# Antibody Fv variants against a co-chaperone DjlA N-terminal domain-containing protein

The target is a co-chaperone DjlA N-terminal domain-containing protein from Fulvivirga.

Target sequence: MGLLDIFSSGSEERKSHIKNLISVAMADGHLAEEEWALLTRVAQRLRMSSEEIQNIKNNPADIQFVVPKKYKEKIQQVNDLVALMMVDGDIDQSELELCKKIALKLDLLPRVVNDLVNKAYYRFNDN

Starting Fv, numbered sequentially along each chain: VH: EVQLVQSGAEVKKPGSSVKVSCKASGGNFSSSYFSWVRQAPGQGLEWMGGINVYYGFANYAQKFQGRVTITADESTSTAYMELSSLRSEDTAVYYCARIEGDVDEEFGLKISWGQGTLVTVSS VL: NFMLTQPHSVSESPGKTVTISCTRSSGSIGYHNVYWYQQRPGSAPTTVIYRSTERLSGVPDRFSGSIDSSSNSASLTISGLKTEDEADYYCQSREAKTGAKVFGGGTKLTVL

The predicted pose of the binder on its target:
């Protein structure tokens, strides 16, 4: 029960997050090129390869949903989902509803998604 | 108030390239998506591509893939569209459009259009 | 790949109501936002409707957008028509697979 167990838990959490990102991007059944590009940049931050992302996309049933322990990590996951949803400067309704469902599963209120969307619009308009 | 001012009209020979600029004033340039749309004489609107400035990536209509490059320069608040290997059928008015969040309306958008740039391709 | 089909032209008298249709050939109209653009003769386009039903700030409330899932179409409705509404109108949506933006062919509105 050493550092390898900690790394394994972190690996499952990262895979869960990537699966959620893919699910939001594919809410209409398709993954757009700009969404794939952003997903790849998130995966690089998580130190995950494009092959790992493709495997998750192709085999989503193998990935279990993992709730991070820390509130900050839950908020970061929702921030990433919002960024993906807004990548073309617009919000698809099906992606928004799925983001809210994921927030609930992360033990966050659905209004957290609304709050983070509003914060992202402030980033669009930050001085 | 966001305003978009595009570069002036150009006359080009077949086989050459054109680079159209779209200078933004107001708003937050870094948090914008810029779309490029053209209109041939007497024809409808045609999407060419766009760029998400914040994430630094562009996407293109398949028809233009390999001939179009869309970029943004944050230091000058200017988006660019460059079209290479020009043909006579590329004669059109080229428009830029900017999409950003509307601070006064929850989930609202502000969308601004440039005045258009006529590019004429003739021998 | 899909198409957005609009009538080539519509006309109506001042004060009346007109509806311009935009039918999507494949994929659900309801999964992707529909935008409506107005282009007066000799002018750049302006956006009037975003996200299928939302008016852009400054657009009169006599403009409205709607979705009909049964016909797989979007509609722009203009009530209380004014002579300044005479323009070309374009709908736009995205290609699900590539994210490419696709315009309808445009509808010329004549106000007589």
């Amino acid at each position: 029960m050493g550092l390898l167990d900690i790394f394994s838990s972190g690996s499952e959490e990262r895979k869960s997050h990537i699966k959620n990102l893919i699910s939001v991007a594919m809410a209409d059944g398709h993954l757009a090129e700009e969404e794939w590009a952003l997903l790849t940049r998130v995966a690089q931050r998580l130190r995950m390869s494009s092959e790992e992302i493709q495997n998750i996309k192709n085999n989503p049933a193998d990935i279990q949903f993992v709730v991070p322990k820390k509130y900050k990590e839950k908020i970061q996951q929702v921030n990433d989902l919002v960024a993906l949803m807004m990548v073309d400067g617009d919000i698809d309704q099906s992606e928004l509803e799925l983001c809210k469902k994921i927030a609930l599963k992360l033990d966050l209120l659905p209004r957290v998604v609304n709050d983070l969307v509003n914060k992202a619009y402030y980033r669009f308009n930050d001085n | 108030e966001v305003q978009l001012v595009q570069s002036g009209a150009e006359v080009k020979k077949p086989g050459s390239s054109v680079k159209v600029s779209c200078k933004a004033s107001g708003g937050n340039f870094s948090s914008s998506y810029f779309s490029w749309v053209r209109q041939a004489p007497g024809q409808g609107l045609e999407w060419m591509g766009g760029i998400n400035v914040y994430y630094g990536f562009a996407n293109y209509a398949q028809k233009f893939q390999g001939r179009v490059t869309i970029t943004a320069d944050e230091s000058t608040s200017t988006a660019y569209m460059e079209l290479s290997s020009l043909r006579s059928e590329d004669t059109a008015v080229y428009y830029c459009a900017r999409i950003e969040g509307d601070v006064d309306e929850e989930f609202g958008l502000k969308i601004s259009w440039g005045q258009g740039t006529l590019v004429t391709v003739s021998s | 790949n899909f198409m957005l089909t609009q009538p080539h032209s519509v006309s109506e008298s001042p004060g009346k109501t007109v509806t311009i249709s935009c039918t999507r050939s494949s994929g659900s109209i309801g999964y992707h936002n529909v935008y409506w653009y107005q282009q007066r003769p000799g002018s750049a386009p302006t956006t009037v409707i975003y996200r299928s039903t939302e008016r852009l700030s400054g657009v009169p409330d006599r403009f409205s957008g709607s979705i009909d899932s049964s016909s797989n179409s979007a509609s722009l409705t203009i009530s209380g028509l004014k002579t300044e509404d005479e323009a070309d109108y374009y709908c736009q949506s995205r290609e699900a697979k590539t994210g490419a933006k696709v315009f309808g062919g445009g509808t010329k509105l004549t106000v007589l």

Every structure and binding outcome here comes from computation, and none has been measured.

## Mutant 1: heavy-chain S31V/G101S

With heavy-chain S31V/G101S, the Fv is predicted to bind more weakly than the start, which remains the working design. Heavy-chain S31, in CDR-H1, hydrogen bonds to the backbone of target R123 and rests against F124, while heavy-chain G101, in CDR-H3, grazes target Y121 and N125. Valine has no hydroxyl to offer that backbone, which may matter, but the mutant has no reliable pose and either replacement could be responsible.

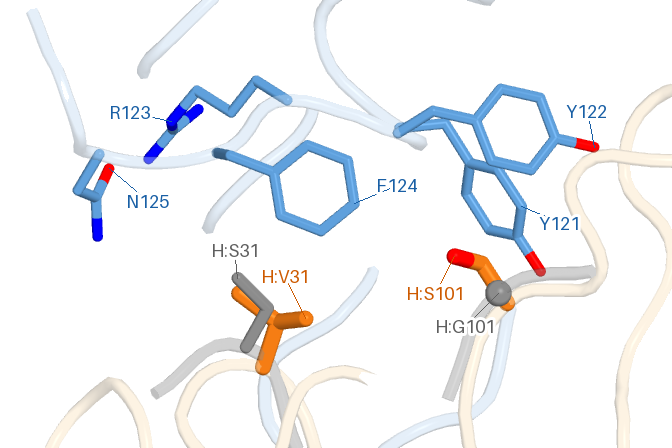
Heavy-chain S31V/G101S, with old side chains in gray, new ones in orange and target Y121 to N125 in blue. Dashes in these pictures mark polar contacts in a single prediction; only those that persist from model to model count as bonds in the text.

## Mutant 2: heavy-chain N28Y/V103S

Following heavy-chain N28Y/V103S, predicted binding weakens. Heavy-chain N28, in CDR-H1, hydrogen bonds to the target R123 backbone and touches F124 and N125. Heavy-chain V103, in CDR-H3, lies against target Y122. Losing either the small amide or the nonpolar contact could hurt, though the new side chains cannot be placed with confidence.

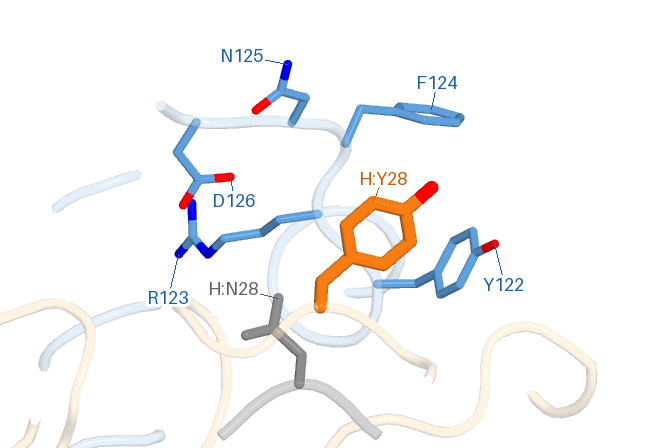
Heavy-chain N28Y beside target Y122 to D126.

## Mutant 3: heavy-chain V103P

The heavy-chain V103P variant is expected to bind worse than the working design. It replaces the valine that leans on target Y122. With no trustworthy model of the new complex, the contacts do not explain the drop.

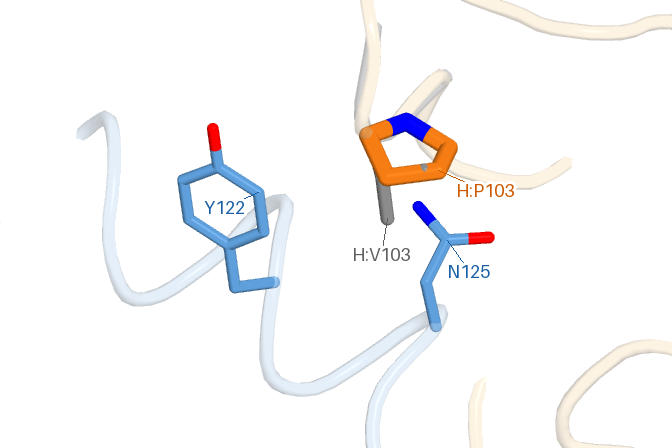
Heavy-chain V103P with target Y122 and N125.

## Mutant 4: heavy-chain N28S/G108T

Set against the working design, heavy-chain N28S/G108T is inferior in computed binding. Serine may be too short to keep the hydrogen bond from heavy-chain N28 to the target R123 backbone. Threonine adds a branched side chain in CDR-H3, where heavy-chain G108 just brushes target Y121. The pose is uncertain, and the effects cannot be separated.

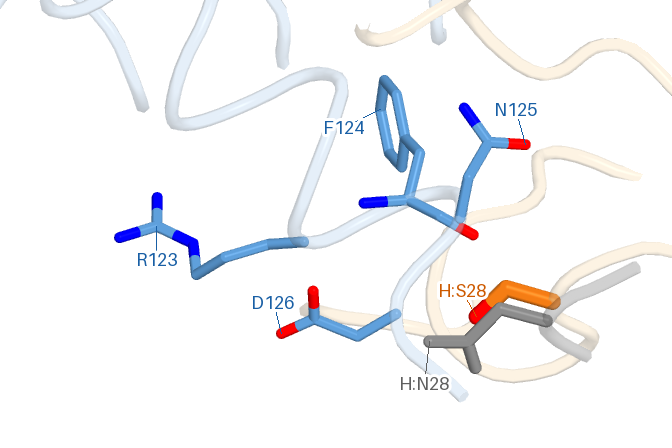
Heavy-chain N28S, overlaid on the earlier design's pose, with target R123 to D126.

## Mutant 5: heavy-chain Y33W

Heavy-chain Y33W gives weaker predicted binding than the working design. The original CDR-H1 tyrosine lies over the target loop at D88 and G89. Tryptophan offers a larger ring and a different hydrogen-bond donor, but no dependable pose shows why it does worse in this background.

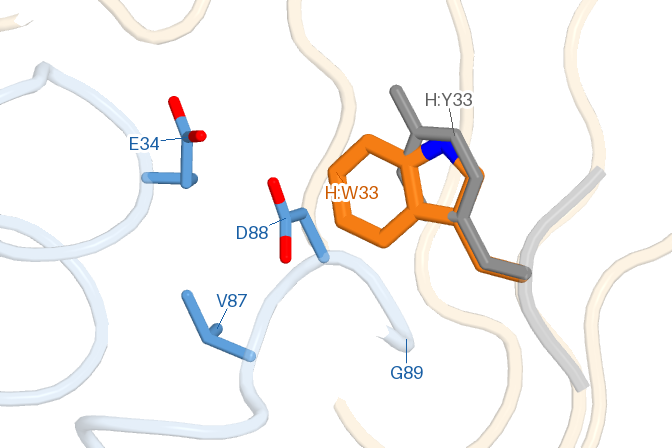
Heavy-chain Y33W, overlaid on the earlier design's pose, with target E34, V87, D88 and G89.

## Mutant 6: heavy-chain Y54E/L109T

After heavy-chain Y54E/L109T, the Fv is modelled to bind more weakly. Heavy-chain Y54, in CDR-H2, only skims target R123, whereas heavy-chain L109, in CDR-H3, sits against target Y121. A glutamate might pair with the arginine, but the smaller, more polar threonine could give up packing on the tyrosine. Neither idea can be checked without a reliable pose.

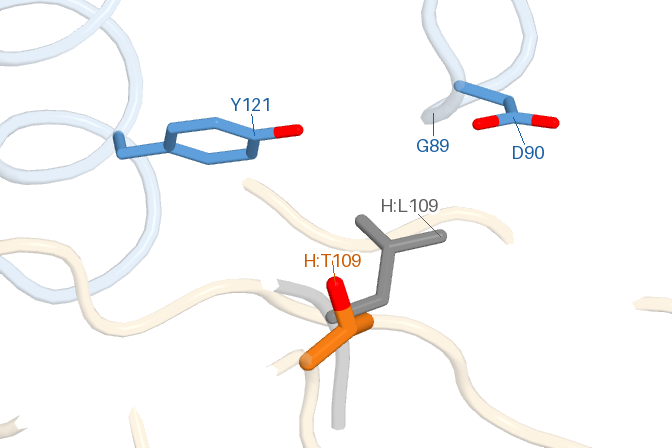
Heavy-chain L109T, overlaid on the earlier design's pose, with target G89, D90 and Y121.

## Mutant 7: heavy-chain N28S/G56D

The heavy-chain N28S/G56D variant probably binds worse, according to the prediction, and its placement is unresolved. It again removes the amide that reaches the target R123 backbone, and it adds a charge where heavy-chain G56, in CDR-H2, grazes target R41. Repeated losses suggest that heavy-chain N28 is useful in the starting design, although each involves a second replacement.

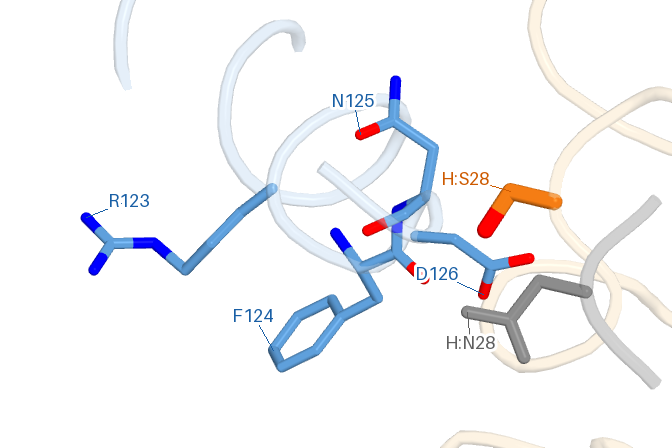
Heavy-chain N28S near target R123, F124, N125 and D126.

## Mutant 8: heavy-chain N52P

Compared with the working design, heavy-chain N52P has inferior predicted binding. This CDR-H2 asparagine hydrogen bonds to the backbone of target V87. Proline cannot donate such a bond and may also bend the loop, a plausible explanation that the uncertain pose cannot confirm.

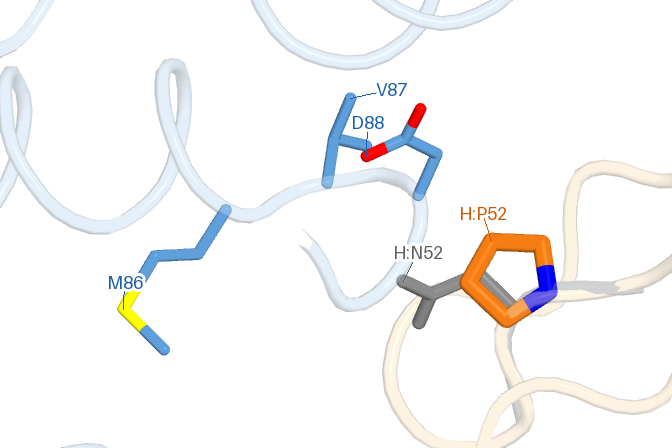
Heavy-chain N52P, overlaid on the earlier design's pose, with target M86, V87 and D88.

## Mutant 9: light-chain R94K/K97S

With light-chain R94K/K97S, the Fv is predicted to bind more strongly, and it becomes the working design. Both positions are in CDR-L3. Light-chain R94 makes only glancing contact with a largely acidic patch of the target, while the lysine forms salt bridges with target D88 and D92. Its compact charged tip may fit between these carboxylates better than arginine's broad one.

Light-chain K97 rests on target H30, which the serine hardly reaches. Elsewhere, heavy-chain F57 gains packing against target L38 and R41, and light-chain Y31 loses its packing on target D28. The salt bridges are an attractive explanation, but neither replacement is tested alone.

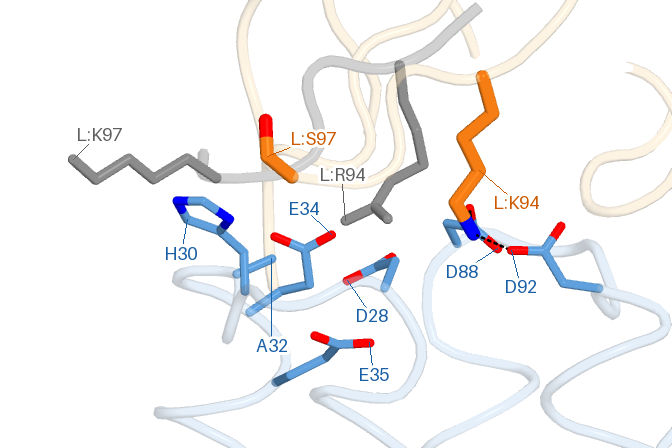
Light-chain R94K/K97S with target residues including H30, E35, D88 and D92.

## Mutant 10: heavy-chain V103P

Following heavy-chain V103P on the new background, predicted binding is about as strong as before. Proline lies against target Y122 just as valine does, so either small nonpolar side chain seems to serve here. The replacement is not kept, but the contrast with mutant 3 shows that its effect depends on the rest of the Fv.

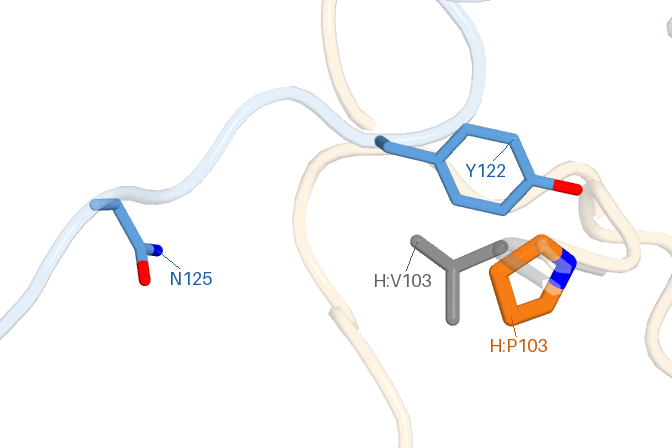
Heavy-chain V103P next to target Y122 and N125.

## Mutant 11: heavy-chain F57I

The heavy-chain F57I variant is expected to bind better and is carried forward. The CDR-H2 phenylalanine contacts A37, L38 and R41 on a target helix, along with target loop residue V87. Isoleucine keeps these and adds target E34, while light-chain Y31 regains its packing on target D28. A smaller, branched hydrophobe may settle against the helix more easily than a flat ring.

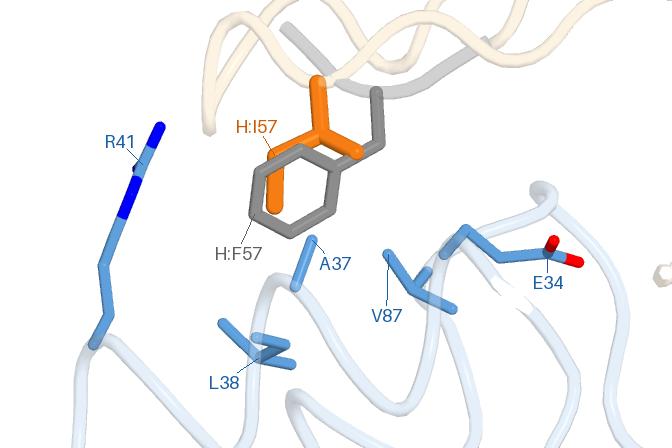
Heavy-chain F57I with target E34, A37, L38, R41 and V87.

## Mutant 12: light-chain N33K

Set against the working design, light-chain N33K is far inferior in predicted binding. This CDR-L1 asparagine hydrogen bonds to target D90 and to the backbone of I91. Lysine looks like a natural partner for an aspartate, but it is longer and cannot both donate and accept as an amide does. No reliable pose emerges, so it is an inference that geometry matters more than charge here.

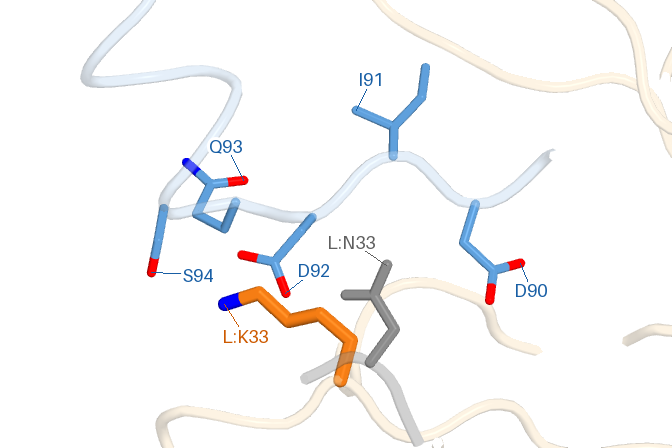
Light-chain N33K beside target D90 to S94.

## Mutant 13: light-chain A96G/G99P

Light-chain A96G/G99P, in CDR-L3, gives weaker computed binding than the working design. Light-chain A96 rests on target H30, whereas glycine, lacking the methyl group, only brushes that area. At light-chain position 99, both glycine and proline scarcely reach target E34.

Other contacts disappear too: the light-chain K101 salt bridge to target D88, light-chain Y31 packing on target D28, and the heavy-chain D102 backbone hydrogen bond to target Y122. Altered loop flexibility may shift how the Fv sits.

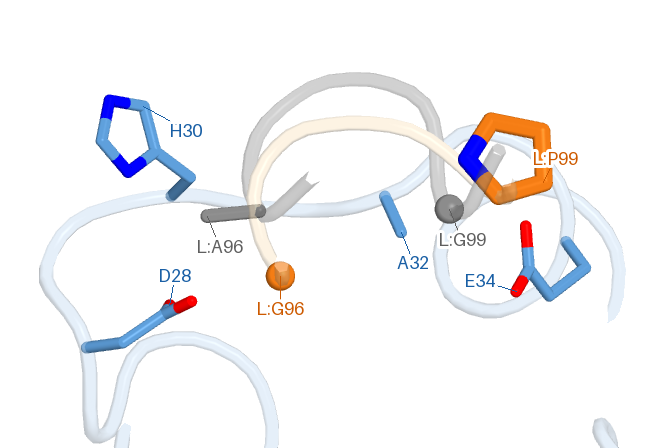
Light-chain A96G/G99P with target D28, H30, A32 and E34.

## Mutant 14: heavy-chain Y33W/V103P

Following heavy-chain Y33W/V103P, the Fv is predicted to bind far more strongly, and both replacements are kept. Tryptophan preserves the tyrosine's packing on target D88 and G89, reaches target Y121, and adds hydrogen bonding to the target backbone at M86 and V87. Proline stays against target Y122 but lacks the backbone hydrogen bond that valine makes to it in this background. Light-chain N33 gains packing on target D90, while heavy-chain N52 and I57 lose theirs on target V87.

The indole's broad face and NH plausibly suit this loop, but neither replacement is isolated on this background. Each is unfavorable alone in the starting design, so the gain appears to depend on their pairing, the intervening replacements, or both.

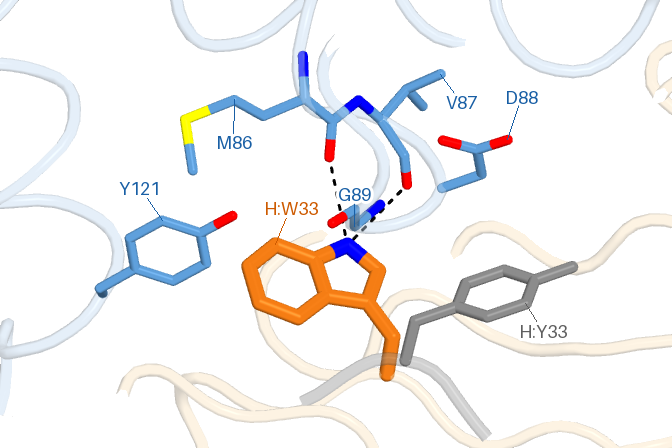
Heavy-chain Y33W with target M86, V87, D88, G89 and Y121.

## Mutant 15: heavy-chain G101P/light-chain K94R

The heavy-chain G101P/light-chain K94R variant is expected to bind worse and is dropped. Light-chain K94 forms salt bridges with target D88, D90 and D92, whereas arginine pairs with target E35 instead. The new proline presses on target Y121 and Y122, which glycine only grazes, and heavy-chain F107 gains contacts with both. However, heavy-chain W33 loses its packing on target Y121, and heavy-chain D102 and P103 lose their hold on target Y122.

Together with mutant 9, this suggests a preference for lysine at light-chain 94, although the CDR-H3 rearrangement could also account for the loss.

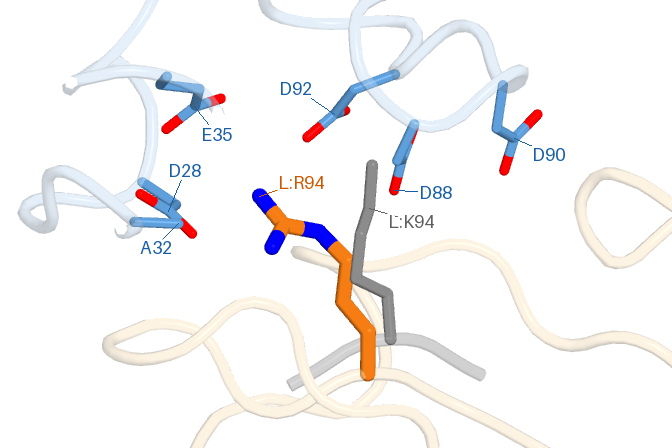
Light-chain K94R with target residues including E35, D88, D90 and D92.

## What this target wants from a binder

The best design overall is mutant 14, which carries heavy-chain Y33W/F57I/V103P and light-chain R94K/K97S. It is predicted to bind far better than the start, with a confidently modelled interface.

Final sequence: VH: EVQLVQSGAEVKKPGSSVKVSCKASGGNFSSSWFSWVRQAPGQGLEWMGGINVYYGIANYAQKFQGRVTITADESTSTAYMELSSLRSEDTAVYYCARIEGDPDEEFGLKISWGQGTLVTVSS VL: NFMLTQPHSVSESPGKTVTISCTRSSGSIGYHNVYWYQQRPGSAPTTVIYRSTERLSGVPDRFSGSIDSSSNSASLTISGLKTEDEADYYCQSKEASTGAKVFGGGTKLTVL

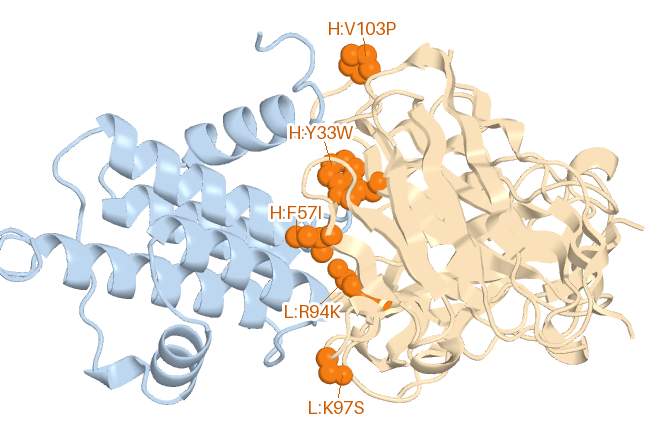
The whole final complex, with the target in pale blue, the binder in pale orange and side chains that differ from the start as orange spheres.

The predictions favor a close polar fit to the target's acidic loop, from V87 to D92. Lysines at light-chain 94 and 101 supply salt bridges, light-chain N33 and Y35 hydrogen bond to target D90, and heavy-chain W33 and N52 engage the target backbone. Nearby, light-chain Y31 and H32 meet target D28, and light-chain A96 and S97 rest on target H30.

Around that loop, the models favor nonpolar packing. Heavy-chain Y55 and I57 cover the target helix around L38, with isoleucine preferred to phenylalanine. Heavy-chain F107 lies against target L96, N114 and V117, heavy-chain L109 against target Y121, and a small nonpolar residue at heavy-chain 103 against target Y122.

The predictions argue against lysine at light-chain 33 and proline at heavy-chain 52, both of which remove a hydrogen-bonding asparagine. With less certainty, because the replacements come in pairs, they disfavor arginine at light-chain 94, moving glycine and proline into CDR-L3, and replacing heavy-chain N28 or L109. They also support retesting a rejected replacement once other parts of the interface have changed.